# Shaping a nanobody against a nucleoside deaminase

The surface covered by this nanobody lay on a nucleoside deaminase from Salinibacterium and consisted mostly of loops, with a short piece of helix. The structures were predictions, and every effect on binding was judged from a model's assessment of the interface, not measured.

Target sequence: MTAADRPSQITNAMRAALELSADAITAGEFPYGAVVIDAYGVIVGRAHDRVETDDDLTSHAEILAVQDAVRNHGRSLAGCTLVSGVEPCAMCFSAAWTAGVEHLVFGLSMSEMLQLRPDALDEISIDSVALSALTERRISVTSGVLADECRTLWAR

Starting nanobody: QVQLVESGGGLVQAGGSLRLSCAASGITSSLYRMGWYRQAPGKERELVAGIITLRDFTYYADSVKGRFTISRDNAKNTVYLQMNSLKPEDTAVYYCAASHAGRMSFKYWGQGTQVTVSS

Folding the sequences together gives this model.
């Protein structure tokens, strides 16, 4: 596998997450979407928010995508990347970390999203970099991927 | 079941003020947040202001910052929207909304109160 393939894998995964974010809007949810990709860039888990749909405050896109990846990839998500339109909250970060996810990629930080939609505020006030620093098995954090496209969904 | 009742709407001249009230009843536990949305004919419902009740943290749409103030009376489960320096573009039906959590769309909605700002 060459280094040139990884940036395309990340961009393709983010586009898939953003399609799920658009599906969330159609379903009456906030535009949260997420995928999990393996080391080869294959999507092994995907979801959008189902908080309203399932009447379940923990049915976040990231949680559901991790659960889906566990079913399809296996119990451990070692070598996997969680890709989401918006930075995961502390709950979702912890779920991904617990499942063995090694990389976290998002478009908008939570603070950037909240500038567009302050009515979506629901967070423990700690970002993903700070959370990773508290863990022995660090999770890498990459931000800003397709941020302009993410903003378009959240500005609507 | 939680019920939200708005009051205080009406007709006002541009530059004037109105104070909206939203009384919540049927509550057995604290509401996480309450807020105000508005909808003008032919437009989508838009955020006006909100408050996170446990922290008294407030937030506003850019179009109303500096002119509108949201507040609450904890003892009465009531939120208020003080609307100053009103403009014709503030004309809309104003809806009170509430939820038990932030990530959830507002679960409870009032019937709305009309605000009309004449030029």
């Amino acid at each position: 596998m060459t280094a040139a393939d990884r940036p395309s894998q990340i961009t393709n995964a983010m586009r898939a997450a953003l399609e799920l974010s658009a599906d969330a809007i159609t379903a009456g949810e906030f535009p949260y979407g997420a995928v999990v990709i393996d080391a080869y860039g294959v999507i092994v888990g995907r979801a959008h928010d189902r908080v309203e749909t399932d009447d379940d405050l923990t049915s976040h896109a990231e949680i559901l995508a991790v659960q889906d990846a566990v079913r399809n990839h296996g119990r451990s998500l070692a070598g996997c990347t969680l890709v989401s339109g918006v930075e995961p909250c502390a709950m979702c970060f912890s779920a991904a970390w617990t499942a063995g996810v090694e990389h976290l990629v998002f478009g908008l930080s939570m603070s950037e999203m909240l500038q567009l939609r302050p009515d979506a505020l629901d967070e423990i006030s700690i970002d993903s970099v700070a959370l990773s620093a508290l863990t022995e098995r660090r999770i890498s954090v990459t931000s800003g991927v397709l941020a302009d496209e993410c903003r378009t969904l959240w500005a609507r | 079941q939680v019920q939200l009742v708005e009051s205080g709407g009406g007709l006002v001249q541009a530059g004037g003020s109105l104070r909206l009230s939203c009384a919540a009843s049927g509550i057995t536990s604290s509401l996480y947040r309450m807020g105000w949305y508005r909808q003008a004919p032919g437009k989508e419902r838009e955020l006006v202001a909100g408050i996170i009740t446990l922290r008294d943290f407030t937030y506003y749409a850019d179009s109303v910052k500096g002119r509108f103030t949201i507040s609450r009376d904890n003892a009465k489960n009531t939120v208020y929207l003080q609307m100053n320096s009103l403009k014709p573009e503030d004309t809309a039906v104003y809806y009170c909304a509430a939820s038990h959590a932030g990530r959830m769309s507002f679960k409870y909605w009032g019937q709305g109160t009309q605000v009309t700002v004449s030029s």

Numbering runs sequentially along each chain and follows no antibody scheme. Each step made several swaps in the template, the best design up to that point. Swapped positions always belong to the binder, and the residues they touch belong to the target.

## CDR3 and its neighbouring loops

The first step changed H to T at position 100, S to P at 105 and F to P at 106, all in CDR3. The starting nanobody could not be placed reliably, so the old residues had no known partners. Computed binding went up sharply, and this design became the template. P105 lay against the target's E29 and F30, while T100 and P106 made no lasting contact. The prolines may have stiffened the loop into a suitable shape.

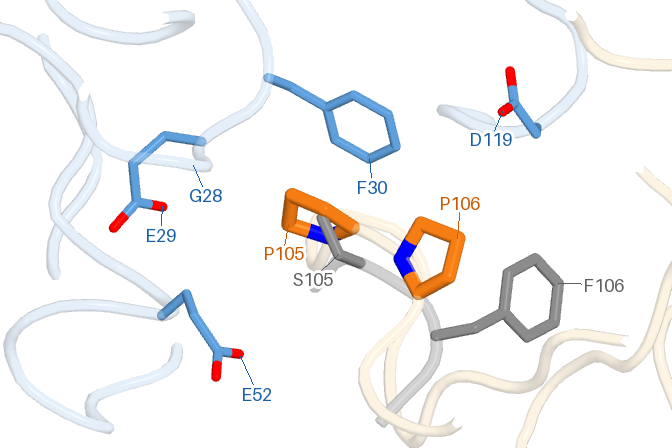
S to P at 105 and F to P at 106 near the target's E29 and F30, with old side chains gray, new ones orange and target residues blue. Here and below, any dashes link polar atoms that lie close in one sampled model; the discussion ignores those that don't recur across predictions.

Next came Y to V at position 32, F to L at 57 and R to A at 103. The tyrosine had hydrogen-bonded to the target's E123, and the phenylalanine had rested on L121. The arginine had formed salt bridges with D49 and E62, hydrogen-bonded to H60 and lain against the target's own Y32. Computed binding went down steeply. No dependable pose remained, perhaps because alanine left that acidic pocket without a positive partner.

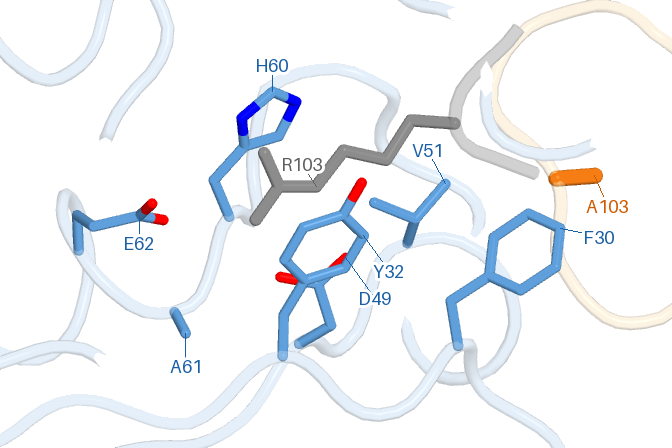
R to A at 103, laid onto the earlier pose, with the target's D49, H60 and E62.

Step three swapped F to R at position 57, Y to W at 59 and R to N at 103. The old residues had touched, respectively, L121, the P118–D119 pair and the acidic pocket. Again computed binding went far down, and the complex could not be modelled with confidence. Asparagine is polar but short and neutral, so it probably could not stand in for arginine.

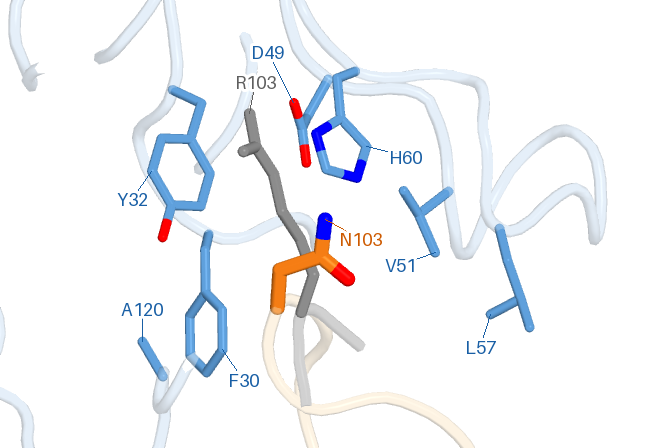
R to N at 103, with the target's Y32, D49 and H60.

Step four made Y to G at position 32, R to Y at 33 and I to Q at 52. The binder's Y32 had bonded to E123, R33 had hydrogen-bonded to the backbone of D119 and L121, and I52 had grazed L121 and E123. Computed binding went down. Glycine made no lasting contact, Y33 leaned on P118 and D119, and Q52 bonded to the backbone of P118 and L121. The pose shifted and the binder's R55 lost its salt bridge to E123, so the new bonds apparently did not repay the losses.

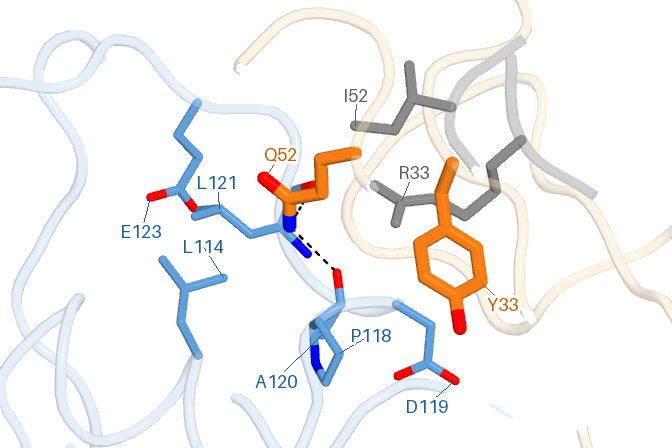
R to Y at 33 and I to Q at 52, beside the target's P118, D119 and L121.

## CDR3 beside the target's F30 and E52

Step five changed T to V at position 53, which had no regular partner, A to S at 101, which had touched the target's L57, and M to G at 104, which had touched V51. Computed binding went up, giving a new template. S101 hydrogen-bonded to the target's E52, G104 only brushed F30 and E52, and V53 made no lasting contact. The binder's R103 now reached V51, and P105 reached G28. The hydroxyl and the room left by methionine may both have helped seat the loop.

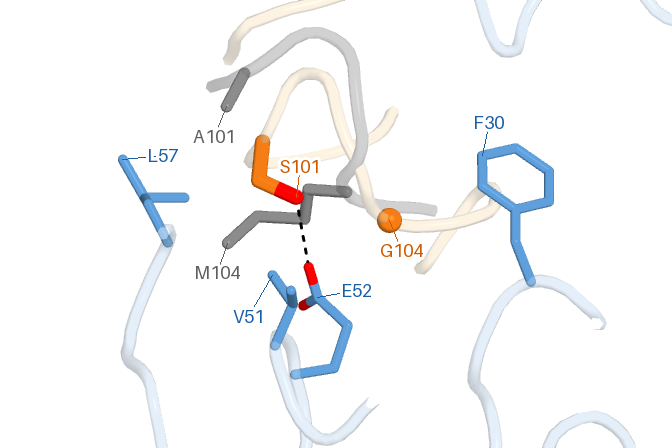
M to G at 104 and A to S at 101, with the target's V51, E52 and L57.

The following swaps were S to T at position 101, the partner of the target's E52, and P to S at 105, which had covered G28, E29 and F30. Computed binding went down by a wide margin. T101 rested on the target's L57 without bonding to E52, while S105 made a backbone hydrogen bond with E52. That bond seemed a poor exchange for the serine's bond and the proline's packing.

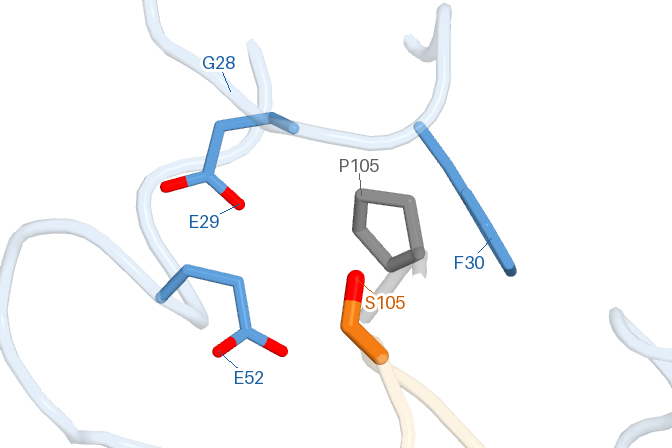
P to S at 105, with the target's G28, E29, F30 and E52.

Step seven tried T to I at position 100 and S to P at 101, where threonine had skimmed the target's E52 and serine had bonded to it. Computed binding went down. I100 found no partner, and P101 only grazed the target's L57. Proline has no hydroxyl to offer a carboxylate, which may explain the decline.

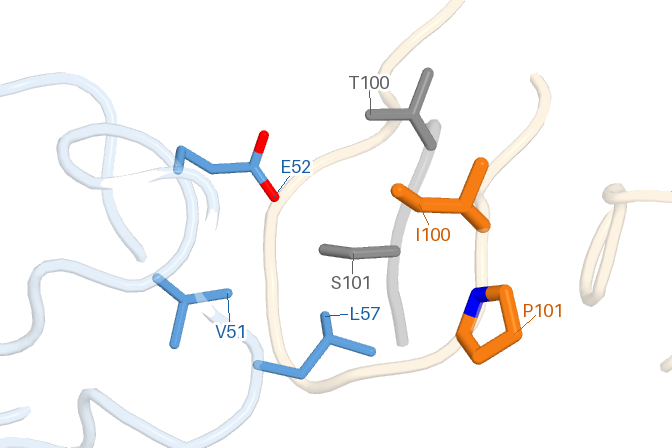
S to P at 101 and T to I at 100, near the target's V51, E52 and L57.

Step eight combined Y to V at position 59, R to L at 103 and P to E at 105. The tyrosine had covered P118 and D119, and the proline G28 through F30. The arginine had paired with D49, E62 and, in this template, E123. There was a large drop in computed binding, with no trustworthy pose. Leucine cannot form salt bridges, and a glutamate near the target's E29 might have been repelled.

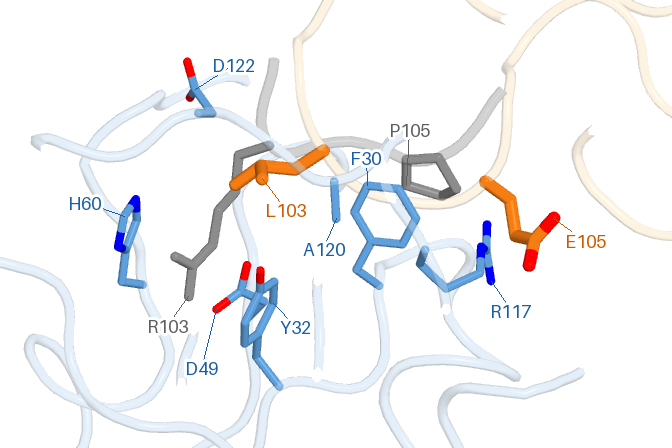
R to L at 103 and P to E at 105, laid onto the earlier pose, with the target's F30, D49 and H60.

## The target's P118–E123 loop and the rim of the interface

Step nine made R to N at position 33, G to N at 102 and K to Y at 107. R33 had held the backbone of D119 and L121, G102 had lightly touched F30 and D119 through D122, and K107 had brushed the target's E52. Computed binding went down. The new residues made only glancing contacts: N33 with D119, N102 with A120 and D122, and Y107 with E52. Asparagine was probably too short to keep the arginine's backbone bonds.

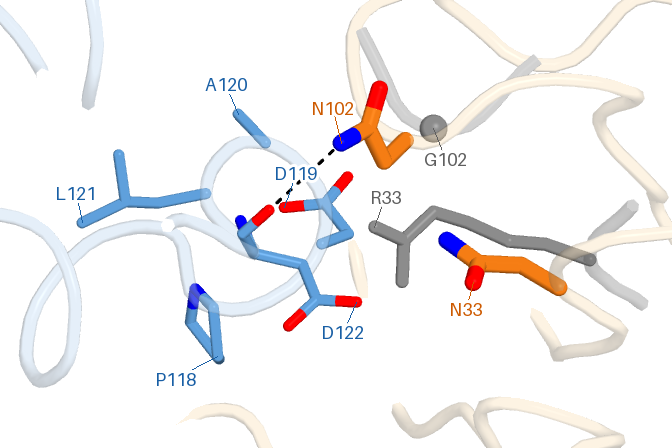
G to N at 102 and R to N at 33, along the target's P118 through D122.

In CDR1, step ten swapped T to I at position 28 and L to I at 31, neither of which had touched the target consistently. Computed binding went up, and the variant took over as template. Neither isoleucine made lasting contact, although the binder's R103 now also lay against D49. The contacts did not clearly explain the gain.

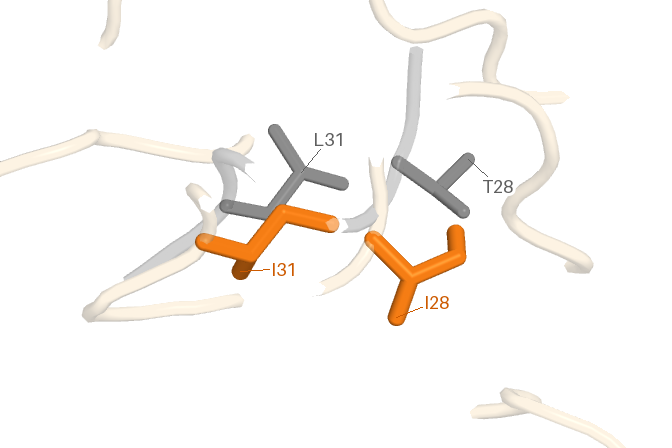
T to I at 28 and L to I at 31, with no target residue close enough to draw.

In CDR2, step eleven swapped L to S at position 54 and F to E at 57, both without a regular partner in this template. Computed binding went up, and these swaps were kept too. The new side chains found no partners either, but the binder's G102 gained a backbone-to-backbone hydrogen bond with L121, while R103 lost its added packing against D49. Any benefit was presumably indirect.

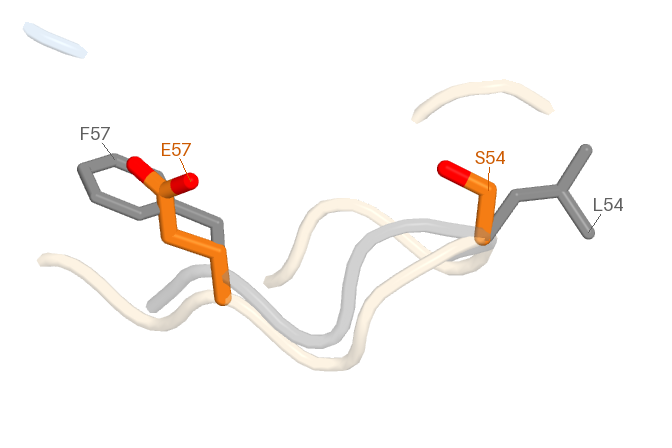
F to E at 57 and L to S at 54, with no target residue near enough to show.

## CDR1 and CDR3 across the site

Step twelve paired R to N at position 33 with P to S at 105. The arginine had bonded to the backbone of P118, D119 and L121, and the proline had rested on E29 and F30. Computed binding went down heavily. N33 merely brushed D119 and L121, and the binder's S101 lost its bond to E52. S105 still touched E29 and F30 and bonded to the backbone of G28, suggesting that proline offered rigidity as well as contact.

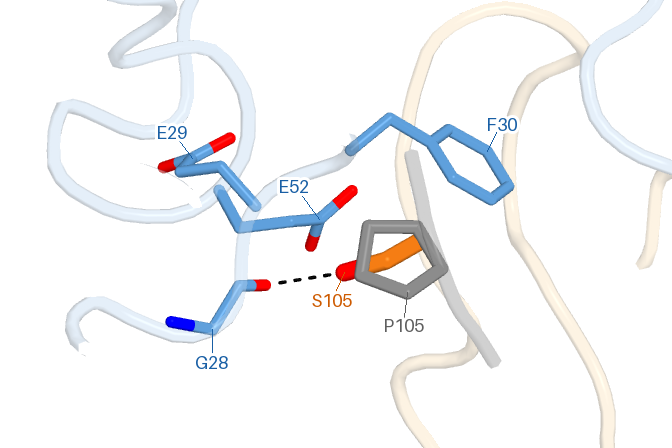
P to S at 105, beside the target's G28, E29 and F30.

Step thirteen changed R to H at position 33, R to N at 55 and R to V at 103. These arginines had engaged, respectively, the backbone of P118, D119 and L121, the side chain of D122, and the acidic pocket. Computed binding went a long way down. H33 bonded only to the backbone of D119, N55 had no partner, and V103 lay against V51. Removing so much positive charge probably suited this acidic surface poorly.

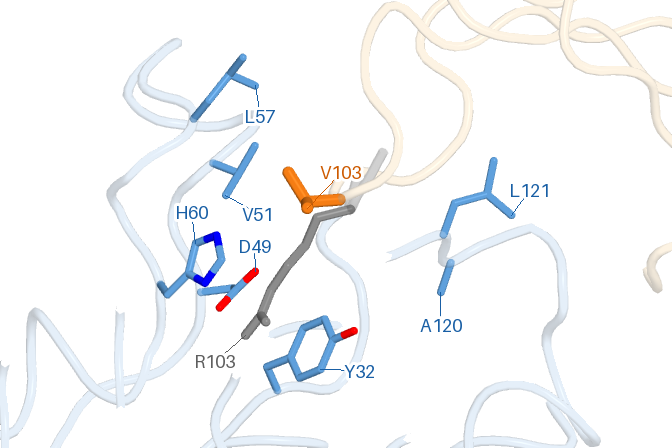
R to V at 103, with the target's D49, V51 and H60.

Step fourteen brought R to E at position 33, I to V at 52 and G to L at 104. R33 had gripped the target's backbone, I52 had rested on D122, and G104 had skimmed F30 and the target's E52. Computed binding went down markedly. The pose moved, E33 only grazed D119, V52 lost contact, and L104 pressed against the target's V51 and E52. The binder's S101 and G102 lost their hydrogen bonds. Charge repulsion at 33 and added bulk at 104 were both plausible causes.

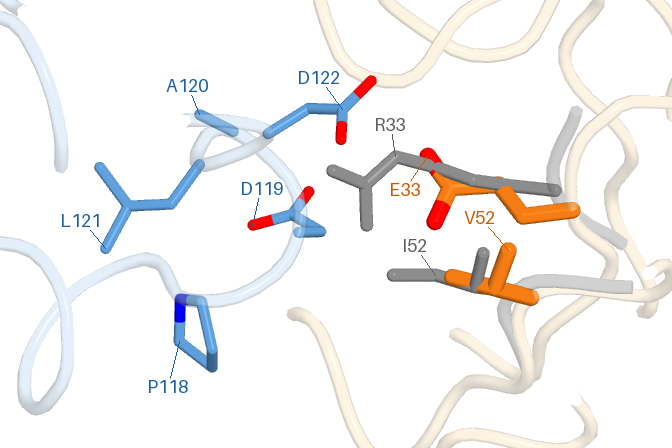
R to E at 33 and I to V at 52, facing the target's P118 through D122.

Step fifteen swapped R to Y at position 33, I to D at 52 and R to F at 103, whose partners had been the backbone around D119, D122 and the acidic pocket, respectively. The fall in computed binding was large, and no reliable placement emerged. Aromatic rings supply bulk without charge, and an aspartate near D122 would probably be repelled.

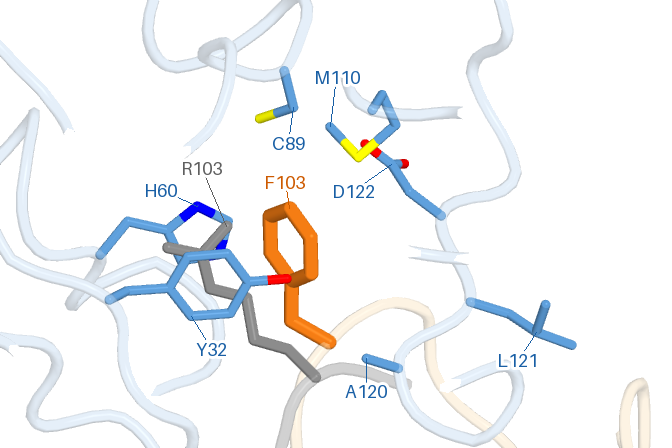
R to F at 103, with the target's Y32, H60 and L121.

Step sixteen returned I to T at position 28, which had no lasting contact, and changed R to N at 33, the partner of the P118, D119 and L121 backbone. Computed binding went down sharply. T28 found no partner, and N33 just brushed D119. The binder's R55 lost its salt bridge to D122, and G102 its bond to L121. This pointed to R33 as a support for nearby contacts, although the reversal at 28 may have contributed.

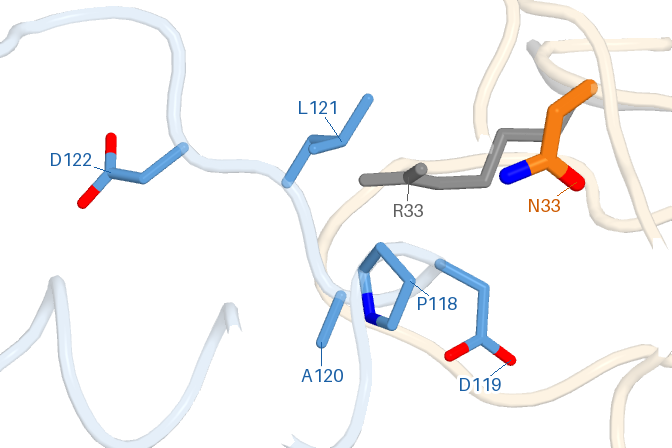
R to N at 33, beside the target's P118, D119 and L121.

Step seventeen made S to G at position 101, which had bonded to the target's E52, and R to V at 103, which had occupied the acidic pocket. Computed binding went far down. G101 grazed the target's L57, and V103 nestled against V51, L57 and L121. The binder's K107 gained a salt bridge to D55, but this and the hydrophobic contacts apparently could not replace the lost polar network.

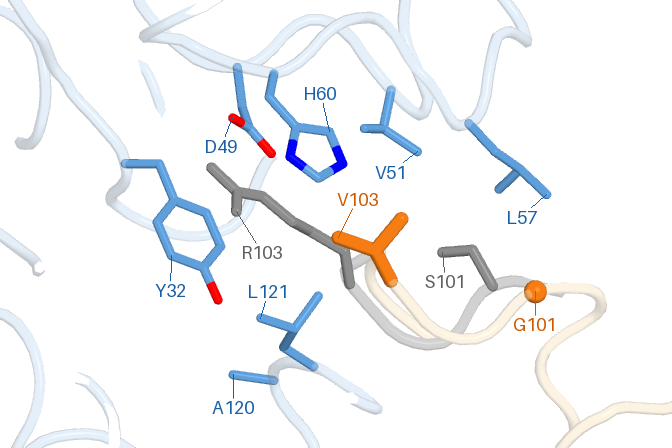
R to V at 103 and S to G at 101, with the target's D49, V51, L57 and H60.

## What the target wants

The best design was the template from step eleven, which held the swaps of steps one, five, ten and eleven. Its computed binding was far above that of the start, and its interface was predicted with confidence.

Final nanobody: QVQLVESGGGLVQAGGSLRLSCAASGIISSIYRMGWYRQAPGKERELVAGIIVSRDETYYADSVKGRFTISRDNAKNTVYLQMNSLKPEDTAVYYCAASTSGRGPPKYWGQGTQVTVSS

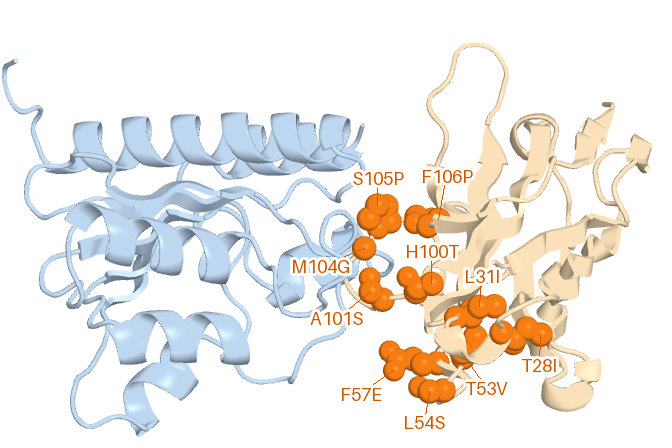
The whole final complex, with the target pale blue, the binder pale orange and side chains that differ from the start as orange spheres.

The predictions favored long, positively charged side chains at two binder positions: R103 for the target's D49, H60, E62 and E123, and R33 for the backbone of P118, D119 and L121. Every variant lacking either arginine fared worse, although no swap was tested alone.

In CDR3 they favored a small hydroxyl at 101 for the target's E52, glycine at 102 and 104, and proline at 105 against E29 and F30. Elsewhere, the binder's Y32, I52 and R55 met D122, while Y59 and the framework's L47 covered P118 and D119, and Y37 hydrogen-bonded to D119. Changes at the rim could help without touching the target, and an acidic residue was tolerated there at 57. The predictions argued against trading the arginines for neutral groups, adding bulk at 102 or 104, and placing acidic side chains at 33, 52 or 105, close to the target's own carboxylates.